The target is an SsgA family sporulation/cell division regulator from Nocardiopsis.

Target sequence: MVQNTPAQPITHHIVGMLIGPPDTLVTLALSYDAADPYTASLVFPATEGHPDGVVWDIDRGTLAQGLTRPAGDGDVRVAPHTRHGRNPRASRGIALDFFGPGQFARMVLNQTDLTRFLADTYEAVPSGTEPTRLDVDDTIARLLGAA

Starting minibinder sequence: MTWEEVEELIAKLSQLVDEYIDDDEIVEQVMEMFEKLREELDPEQREILDSAIEILEDKIEDYRSR

In silico complex, binder last:
């Protein structure tokens, strides 16, 4: 039995800080699926309040721009964040601000984690080639006789 | 370790640091215990734990400078 298995999403497990009070250390995954080539996802683990976990989508280009200068696409802003501590080993922080109805949340992630993740995604689907992934899907549909 | 187990480990580390942040000896023992545990992790999981430790060390230093 040979099955045409779809490519697995690129997944990186990382740690971030949800800004409070109190500031809370959170584990999450960064996920990218070439079949949806413009979107990067933050995948949060299940908790008692969210037994299925939480997924937040963000434009990959916006995430990449936010590593060096403020960028946003309405409900999410990404920007460099100055860490307060004196630890020279600490990676530069990147703030992700989420604007929802009646609420605001900020996550600070390590720039090196985001840089590595985005590098893997751009190796798989280079910047500016996102439309060609959609064309592949259309070509496959035509070959199989599907609409 | 599974990623779910790694997530629980990091949550426990953060919880213990927050609970005992006023007691330098206990916090040092907590951090030392988790440094030992990193030997049992896969390289990618070890990176996650190291990142968590680094962030928590910064939090502790900021707390103590007040």

All structures and binding effects described here are model predictions, not experimental findings.

The first trial mutated the binder's Ala11 and Gln15 to Glu, and the variant was predicted to bind about as well as the starting baseline. Neither position, both on helix 1, held a steady target contact before or after. Some contacts appeared elsewhere, including binder Ile55 with target Gly16 and Met17, but the baseline stayed.

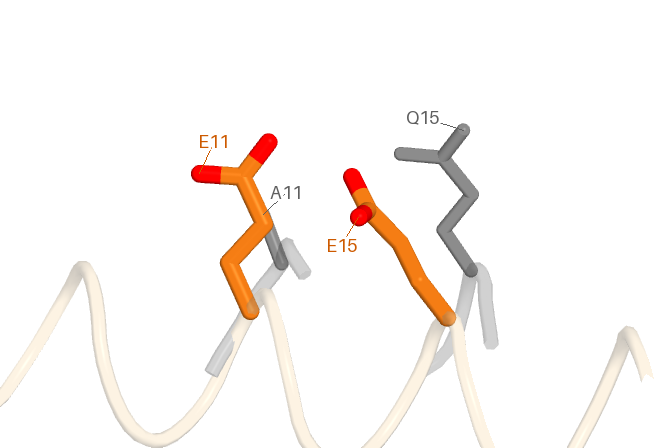
Ala11 to Glu and Gln15 to Glu, with old side chains gray and new ones orange; target residues, blue in the close-ups, are too distant to appear here. In every panel, a dashed line is a polar contact in that particular model; the text counts only contacts that most of the models share.

Next came Glu7 to Ala, Glu54 to Lys, Ile55 to Arg and Asp58 to Met, which together left predicted binding about unchanged. The binder adopted a different pose, in which none of these positions engaged the target steadily. Its old contacts with target Thr27, Ala90 and Leu25 were gone, so the tie said little about the original interface. The baseline was kept.

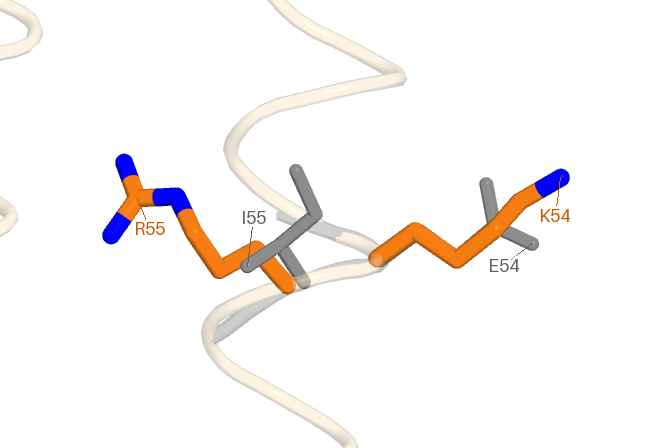
Ile55 to Arg and Glu54 to Lys, with the old binder laid onto the new pose and no target residue near enough to draw.

Asp62 to Ser, according to the prediction, bound much like the baseline and was not retained. The helix 3 aspartate had only grazed the target's loop residue His84. The smaller, neutral serine settled against it, to no evident benefit.

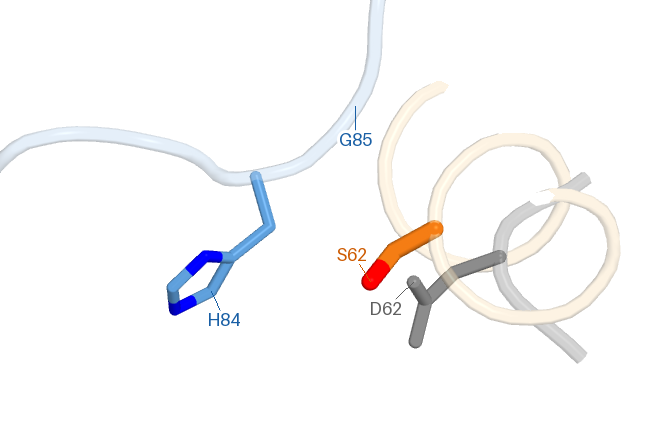
Asp62 to Ser, with target His84 and Gly85.

The binder carrying Lys59 to Gly and Ser65 to Pro underperformed the baseline in predicted binding and was dropped. The model could not place it confidently. Lys59 had hydrogen-bonded to the backbone of target Asp23, while Ser65 had no steady partner. Glycine and proline both tend to destabilize helices, so a weakened helix 3 may have compounded the loss of the lysine.

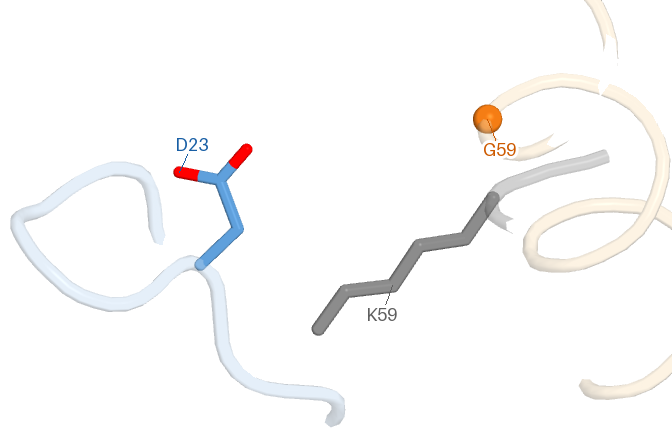
Lys59 to Gly, with target Asp23.

The Ile10 to Thr and Ile55 to Tyr variant was predicted to bind worse, and the baseline stood. Again no reliable pose emerged. Both isoleucines had rested on target Leu25, and Ile10 also on Thr27. Adding hydroxyls to this largely nonpolar contact may have been costly, though the two mutations could not be separated.

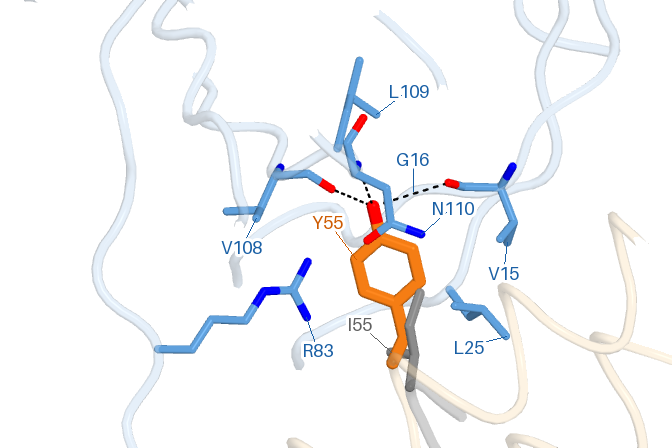
Ile55 to Tyr, with target Val15, Leu25, Val108 and Asn110 among the neighbors.

My reading of the model was that Asp62 to Thr left binding essentially unchanged. Threonine lay against target His84 and hydrogen-bonded to its backbone. Like serine, it made a closer contact at this loop without a gain, and was not carried forward.

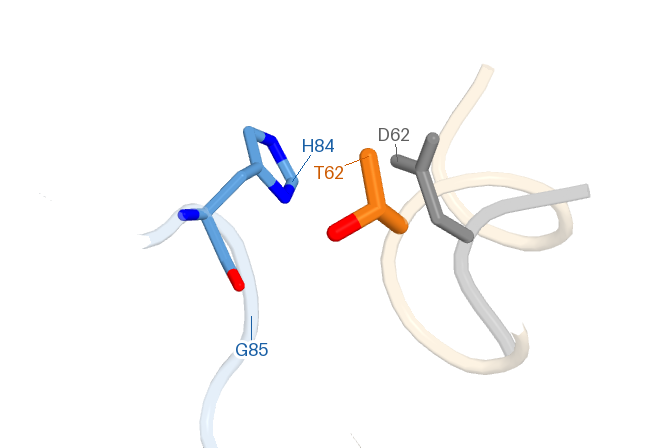
Asp62 to Thr, with target His84 and Gly85.

Ile55 to Phe gave a variant that, by the prediction, bound far better, and it became the baseline. Isoleucine had reached only target Leu25. The ring kept that contact and extended to Val15, Gly16, Met17, Val108, Leu109 and Asn110 on the target's strands, as well as Arg83. Binder Lys59 also came against Met17. I infer that the ring filled a largely hydrophobic hollow, with the side-chain-free Gly16 leaving room for it.

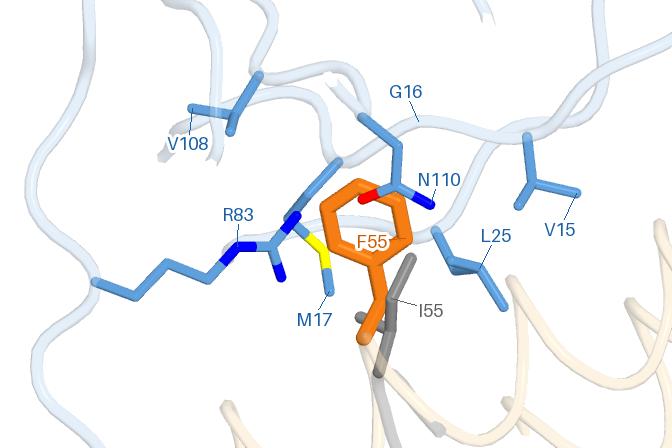
Ile55 to Phe, with target Val15, Gly16, Met17, Leu25, Arg83, Val108 and Asn110.

With Glu54 to Arg and Glu57 to Asp, the binder fell short of the baseline in modelled binding and was set aside. Glu54 had skirted the target loop around Arg89 and Ala90, whereas arginine only brushed Asn110. The shorter Asp57 lost the hydrogen bond to target Asn87. A positive charge may have been unwelcome beside this arginine-rich loop.

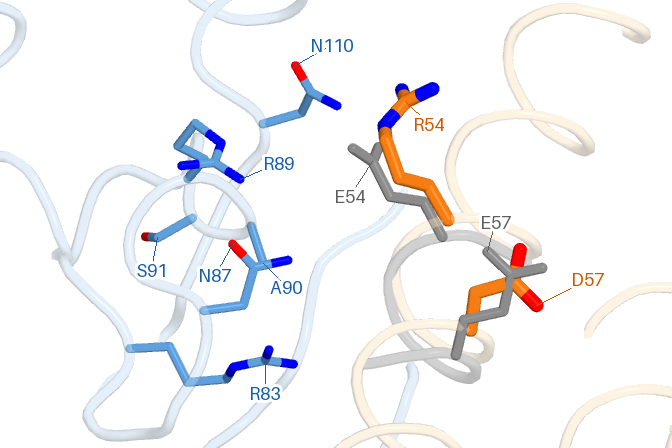
Glu54 to Arg and Glu57 to Asp, with target Arg83, Asn87, Arg89, Ala90, Ser91 and Asn110.

A variant combining Glu47 to Lys, Ile48 to His, Glu54 to Asp and Glu61 to Gln was expected to bind worse and was not kept. Lys47 replaced a salt bridge to target Arg116 with a like-charge pairing, and binder Trp3 lost touch with target His13 and Thr27. Meanwhile, His48 hydrogen-bonded to the His13 backbone, Asp54 formed a salt bridge with target Arg89, and Gln61 shifted its backbone hydrogen bond from target Arg86 to Asn87. No single cause stood out.

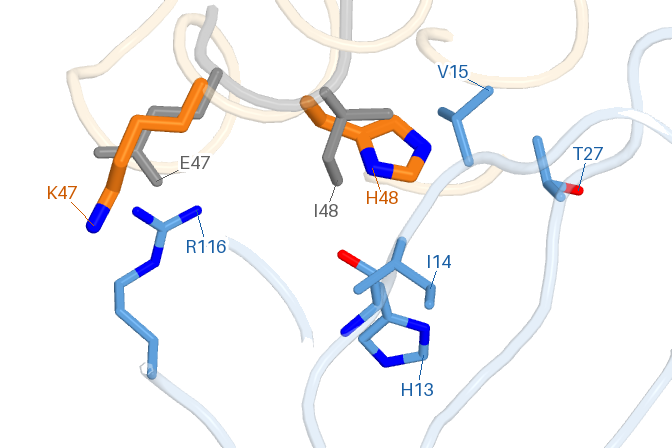
Ile48 to His and Glu47 to Lys, with target His13, Ile14, Val15, Thr27 and Arg116.

My estimate from the model was that Ser51 to Lys with Phe55 to Tyr weakened binding, so the baseline remained. Lys51 traded serine's hydrogen bond to target Asn110 for a salt bridge with Asp113, but also approached the positive Arg116. Tyr55 hydrogen-bonded to the backbone of target Val108 and Asn110, yet lost phenylalanine's nonpolar contacts there and with Leu109 and Arg83. The new polar bonds apparently did not compensate.

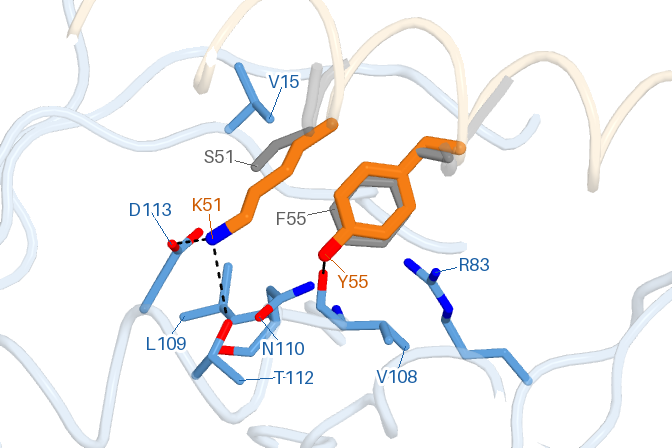
Phe55 to Tyr and Ser51 to Lys, with target residues including Val108, Leu109, Asn110 and Asp113.

Glu47 to Arg with Asp58 to Glu bound better according to the prediction, and both entered the baseline. The longer Glu58 preserved the salt bridge to target Arg83 and added a hydrogen bond to the His84 backbone. Arg47 gave up its salt bridge with target Arg116 and lay against it despite their like charges. Arginines can stack, but Arg47 may simply have been tolerated, since neither mutation was tested alone.

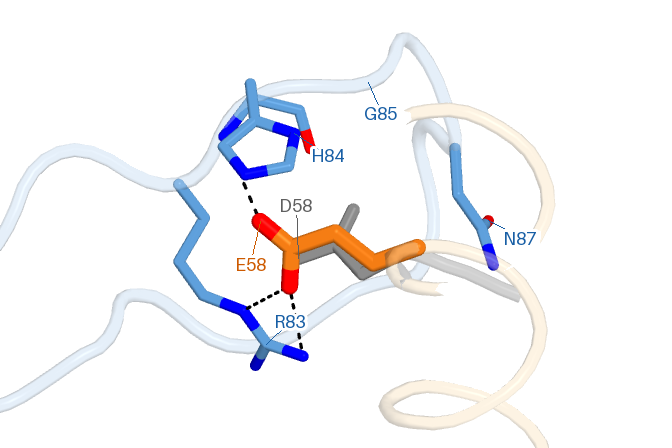
Asp58 to Glu, with target Arg83, His84, Gly85 and Asn87.

The binder bearing Phe55 to Tyr and Glu61 to Ala fell far below the baseline in computed binding and was discarded. Glu61 had only skimmed target Gly85 and Arg86, and alanine made no steady contact. Tyr55 stayed in the hollow, hydrogen-bonding to target Asn110 and the Val108 backbone. However, binder Ser51 lost its bond to Asn110, and Glu58 loosened from target Arg83 and His84. I suspect that accommodating the hydroxyl disturbed the neighboring contacts.

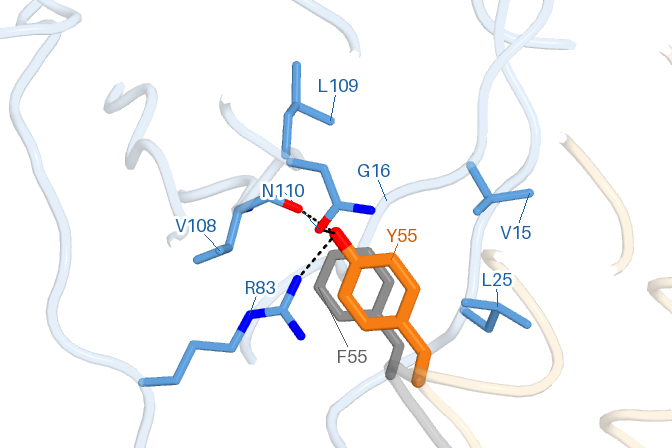
Phe55 to Tyr, with target Val15, Gly16, Leu25, Arg83, Val108, Leu109 and Asn110.

The Ser14 to Ala and Phe55 to Val variant was predicted to bind far worse and was not adopted. Ala14, on helix 1, made weaker contact with target Leu25 than serine had. Val55 reached only target Met17 and Leu25, and the hydrogen bonds from binder Ser51 and Glu58 disappeared. Valine was presumably too small to fill the hollow.

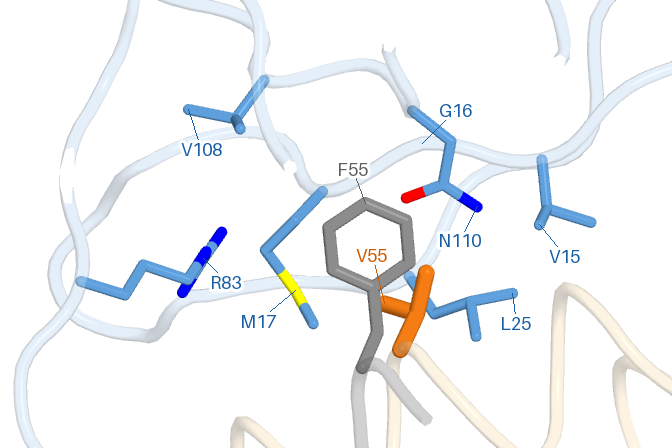
Phe55 to Val, with target Val15, Gly16, Met17, Leu25, Arg83, Val108 and Asn110.

Glu7 to Phe, as I read the prediction, weakened binding, leaving the baseline in place. The ring kept glutamate's contact with target Thr27 and added His13. But binder Trp3 lost its hydrogen bond to His13 and its contact with Thr27, and Ile10 left target Leu25. The extra bulk seemed to displace its helix 1 neighbors.

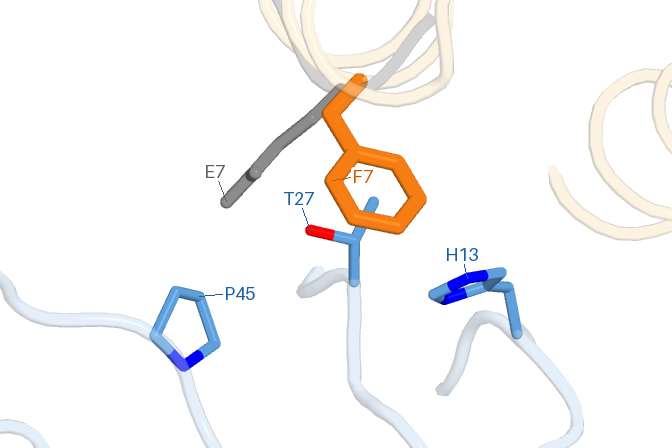
Glu7 to Phe, with target His13, Thr27 and Pro45.

For Glu57 to Gly, the prediction showed binding comparable to the baseline, which was retained. The hydrogen bond to target Asn87 vanished, as did the one from binder Glu58 to the target's His84 backbone. Neither loop contact appeared essential.

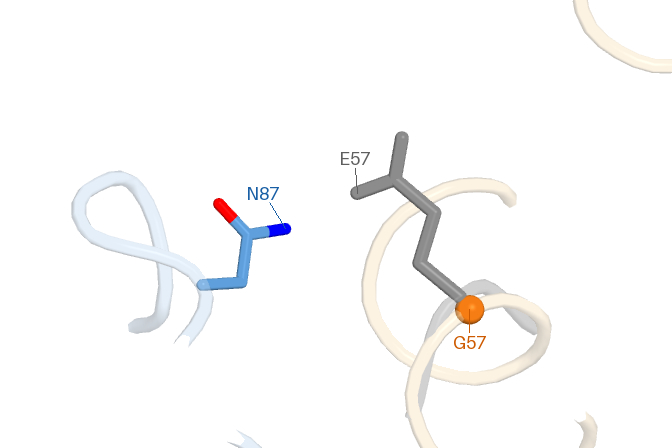
Glu57 to Gly, with target Asn87.

Carrying Ser14 to Ala and Ile48 to Thr, the binder outperformed the baseline in predicted binding and replaced it. Ala14 maintained the contact with target Leu25. Where isoleucine had leaned on target His13, Thr48 hydrogen-bonded to its backbone and touched Ile14, plausibly satisfying an exposed strand edge. Binder Glu7 took over the His13 hydrogen bond from Trp3, while the Trp3 contact with target Thr27 and that of Ile10 with Leu25 were lost. Ala14's presence here suggested that Val55 had driven the earlier decline.

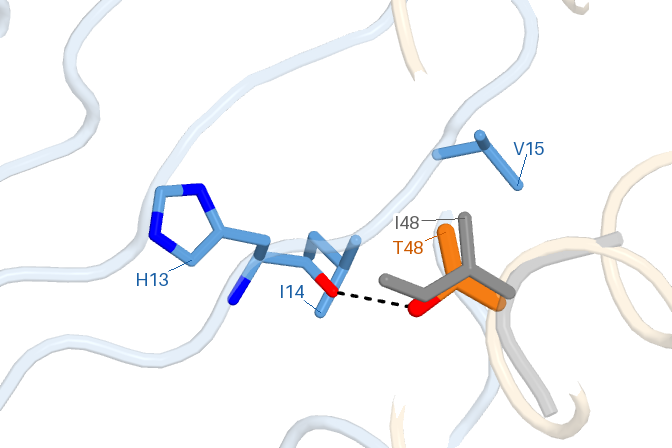
Ile48 to Thr, with target His13, Ile14 and Val15.

The variant with Ala11 to Glu, Asp18 to Asn, Arg46 to Lys and Ser51 to Thr was modelled as binding better, and all were carried forward. Unlike in the first trial, Glu11 engaged target Thr27, hydrogen-bonding to both side chain and backbone. Thr51 exchanged serine's hydrogen bond to target Asn110 for close contact with it and Val15, although binder Ile10 lost Val15 and Phe55 lost Asn110. Asn18 just reached target Asp23 and Thr24, and position 46 still had no steady partner. Glu11 and Thr51 seemed the likeliest contributors, but neither was isolated.

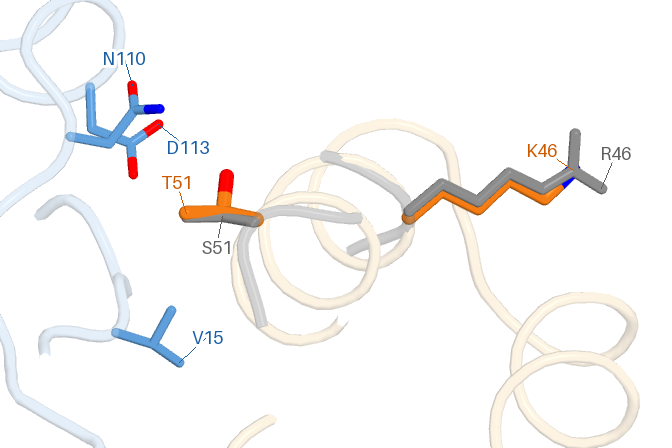
Ser51 to Thr and Arg46 to Lys, with target Val15, Asn110 and Asp113.

I took the model to mean that Glu61 to Lys made little difference to binding, and the baseline stayed. Glu61 had by now formed a salt bridge with target Arg86, whereas lysine only grazed Arg86 and Asn87. Binder Glu58 also lost its close fit against target Arg83. Tolerance of a charge reversal suggested that the Arg86 bridge contributed little.

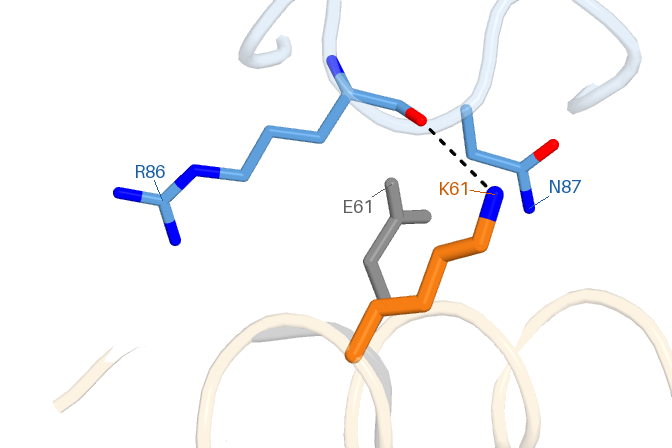
Glu61 to Lys, with target Arg86 and Asn87.

Glu7 to Lys with Glu58 to Thr bound worse according to the prediction and was not kept. Lys7 touched target Thr27 and Pro45 but lost the hydrogen bond to His13, and binder Glu11 lost its hold on Thr27. The short, neutral Thr58 could not sustain the salt bridge to target Arg83. Losses on either helix could have been responsible.

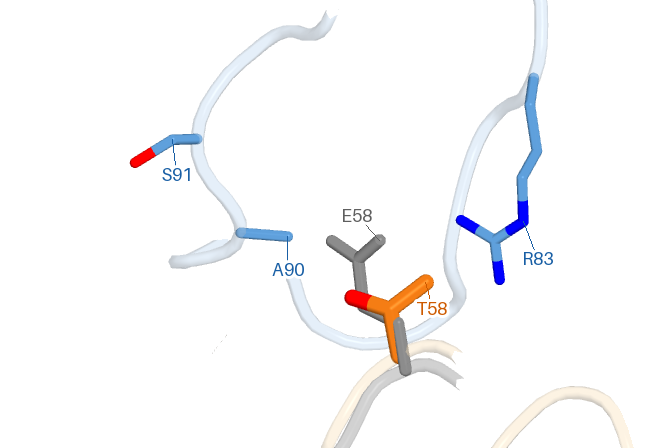
Glu58 to Thr, with target Arg83, Ala90 and Ser91.

The best design carried Ala11 to Glu, Ser14 to Ala, Asp18 to Asn, Arg46 to Lys, Glu47 to Arg, Ile48 to Thr, Ser51 to Thr, Ile55 to Phe and Asp58 to Glu. It was predicted to bind far better than the start, with a confidently modelled interface.

Final sequence: MTWEEVEELIEKLAQLVNEYIDDDEIVEQVMEMFEKLREELDPEQKRTLDTAIEFLEEKIEDYRSR

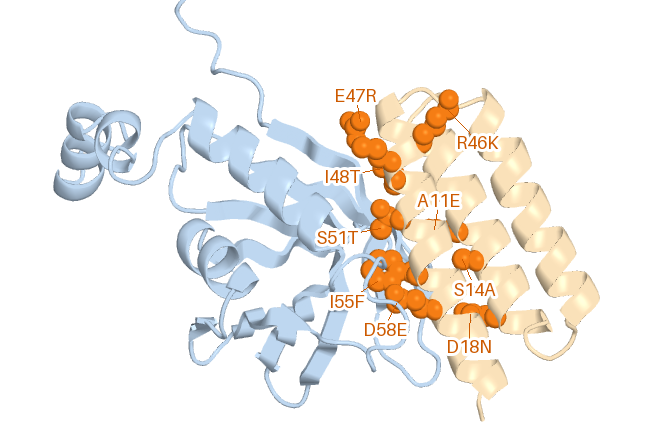
The final complex, with the target pale blue, the binder pale orange and side chains that differ from the start as orange spheres.

Above all, the predictions favored phenylalanine at binder position 55, in the hollow formed by target Val15, Gly16, Met17, Leu25, Val108 and Leu109. Isoleucine was much poorer, and every variant with valine or tyrosine there fared worse, though each carried another mutation. Around the ring, the best design placed the binder's small Ala14, Thr51 and Ala52, along with Leu56, against target Val15 and Leu25.

At the rim, the favored designs had polar partners, mostly supported by combined mutations: binder Thr48 for the target's His13 backbone, Glu7 for His13, Glu11 for Thr27, Glu58 for Arg83 and Lys59 for the Asp23 backbone. Binder Trp3 and Ile10 added nonpolar contact with His13 and Thr27. Positions 57, 61 and 62 were tolerant, and the salt bridge to target Arg116 was dispensable. The predictions argued against an aromatic ring at position 7 and, less firmly, against a polar residue at 10 or helix breakers at 59 and 65.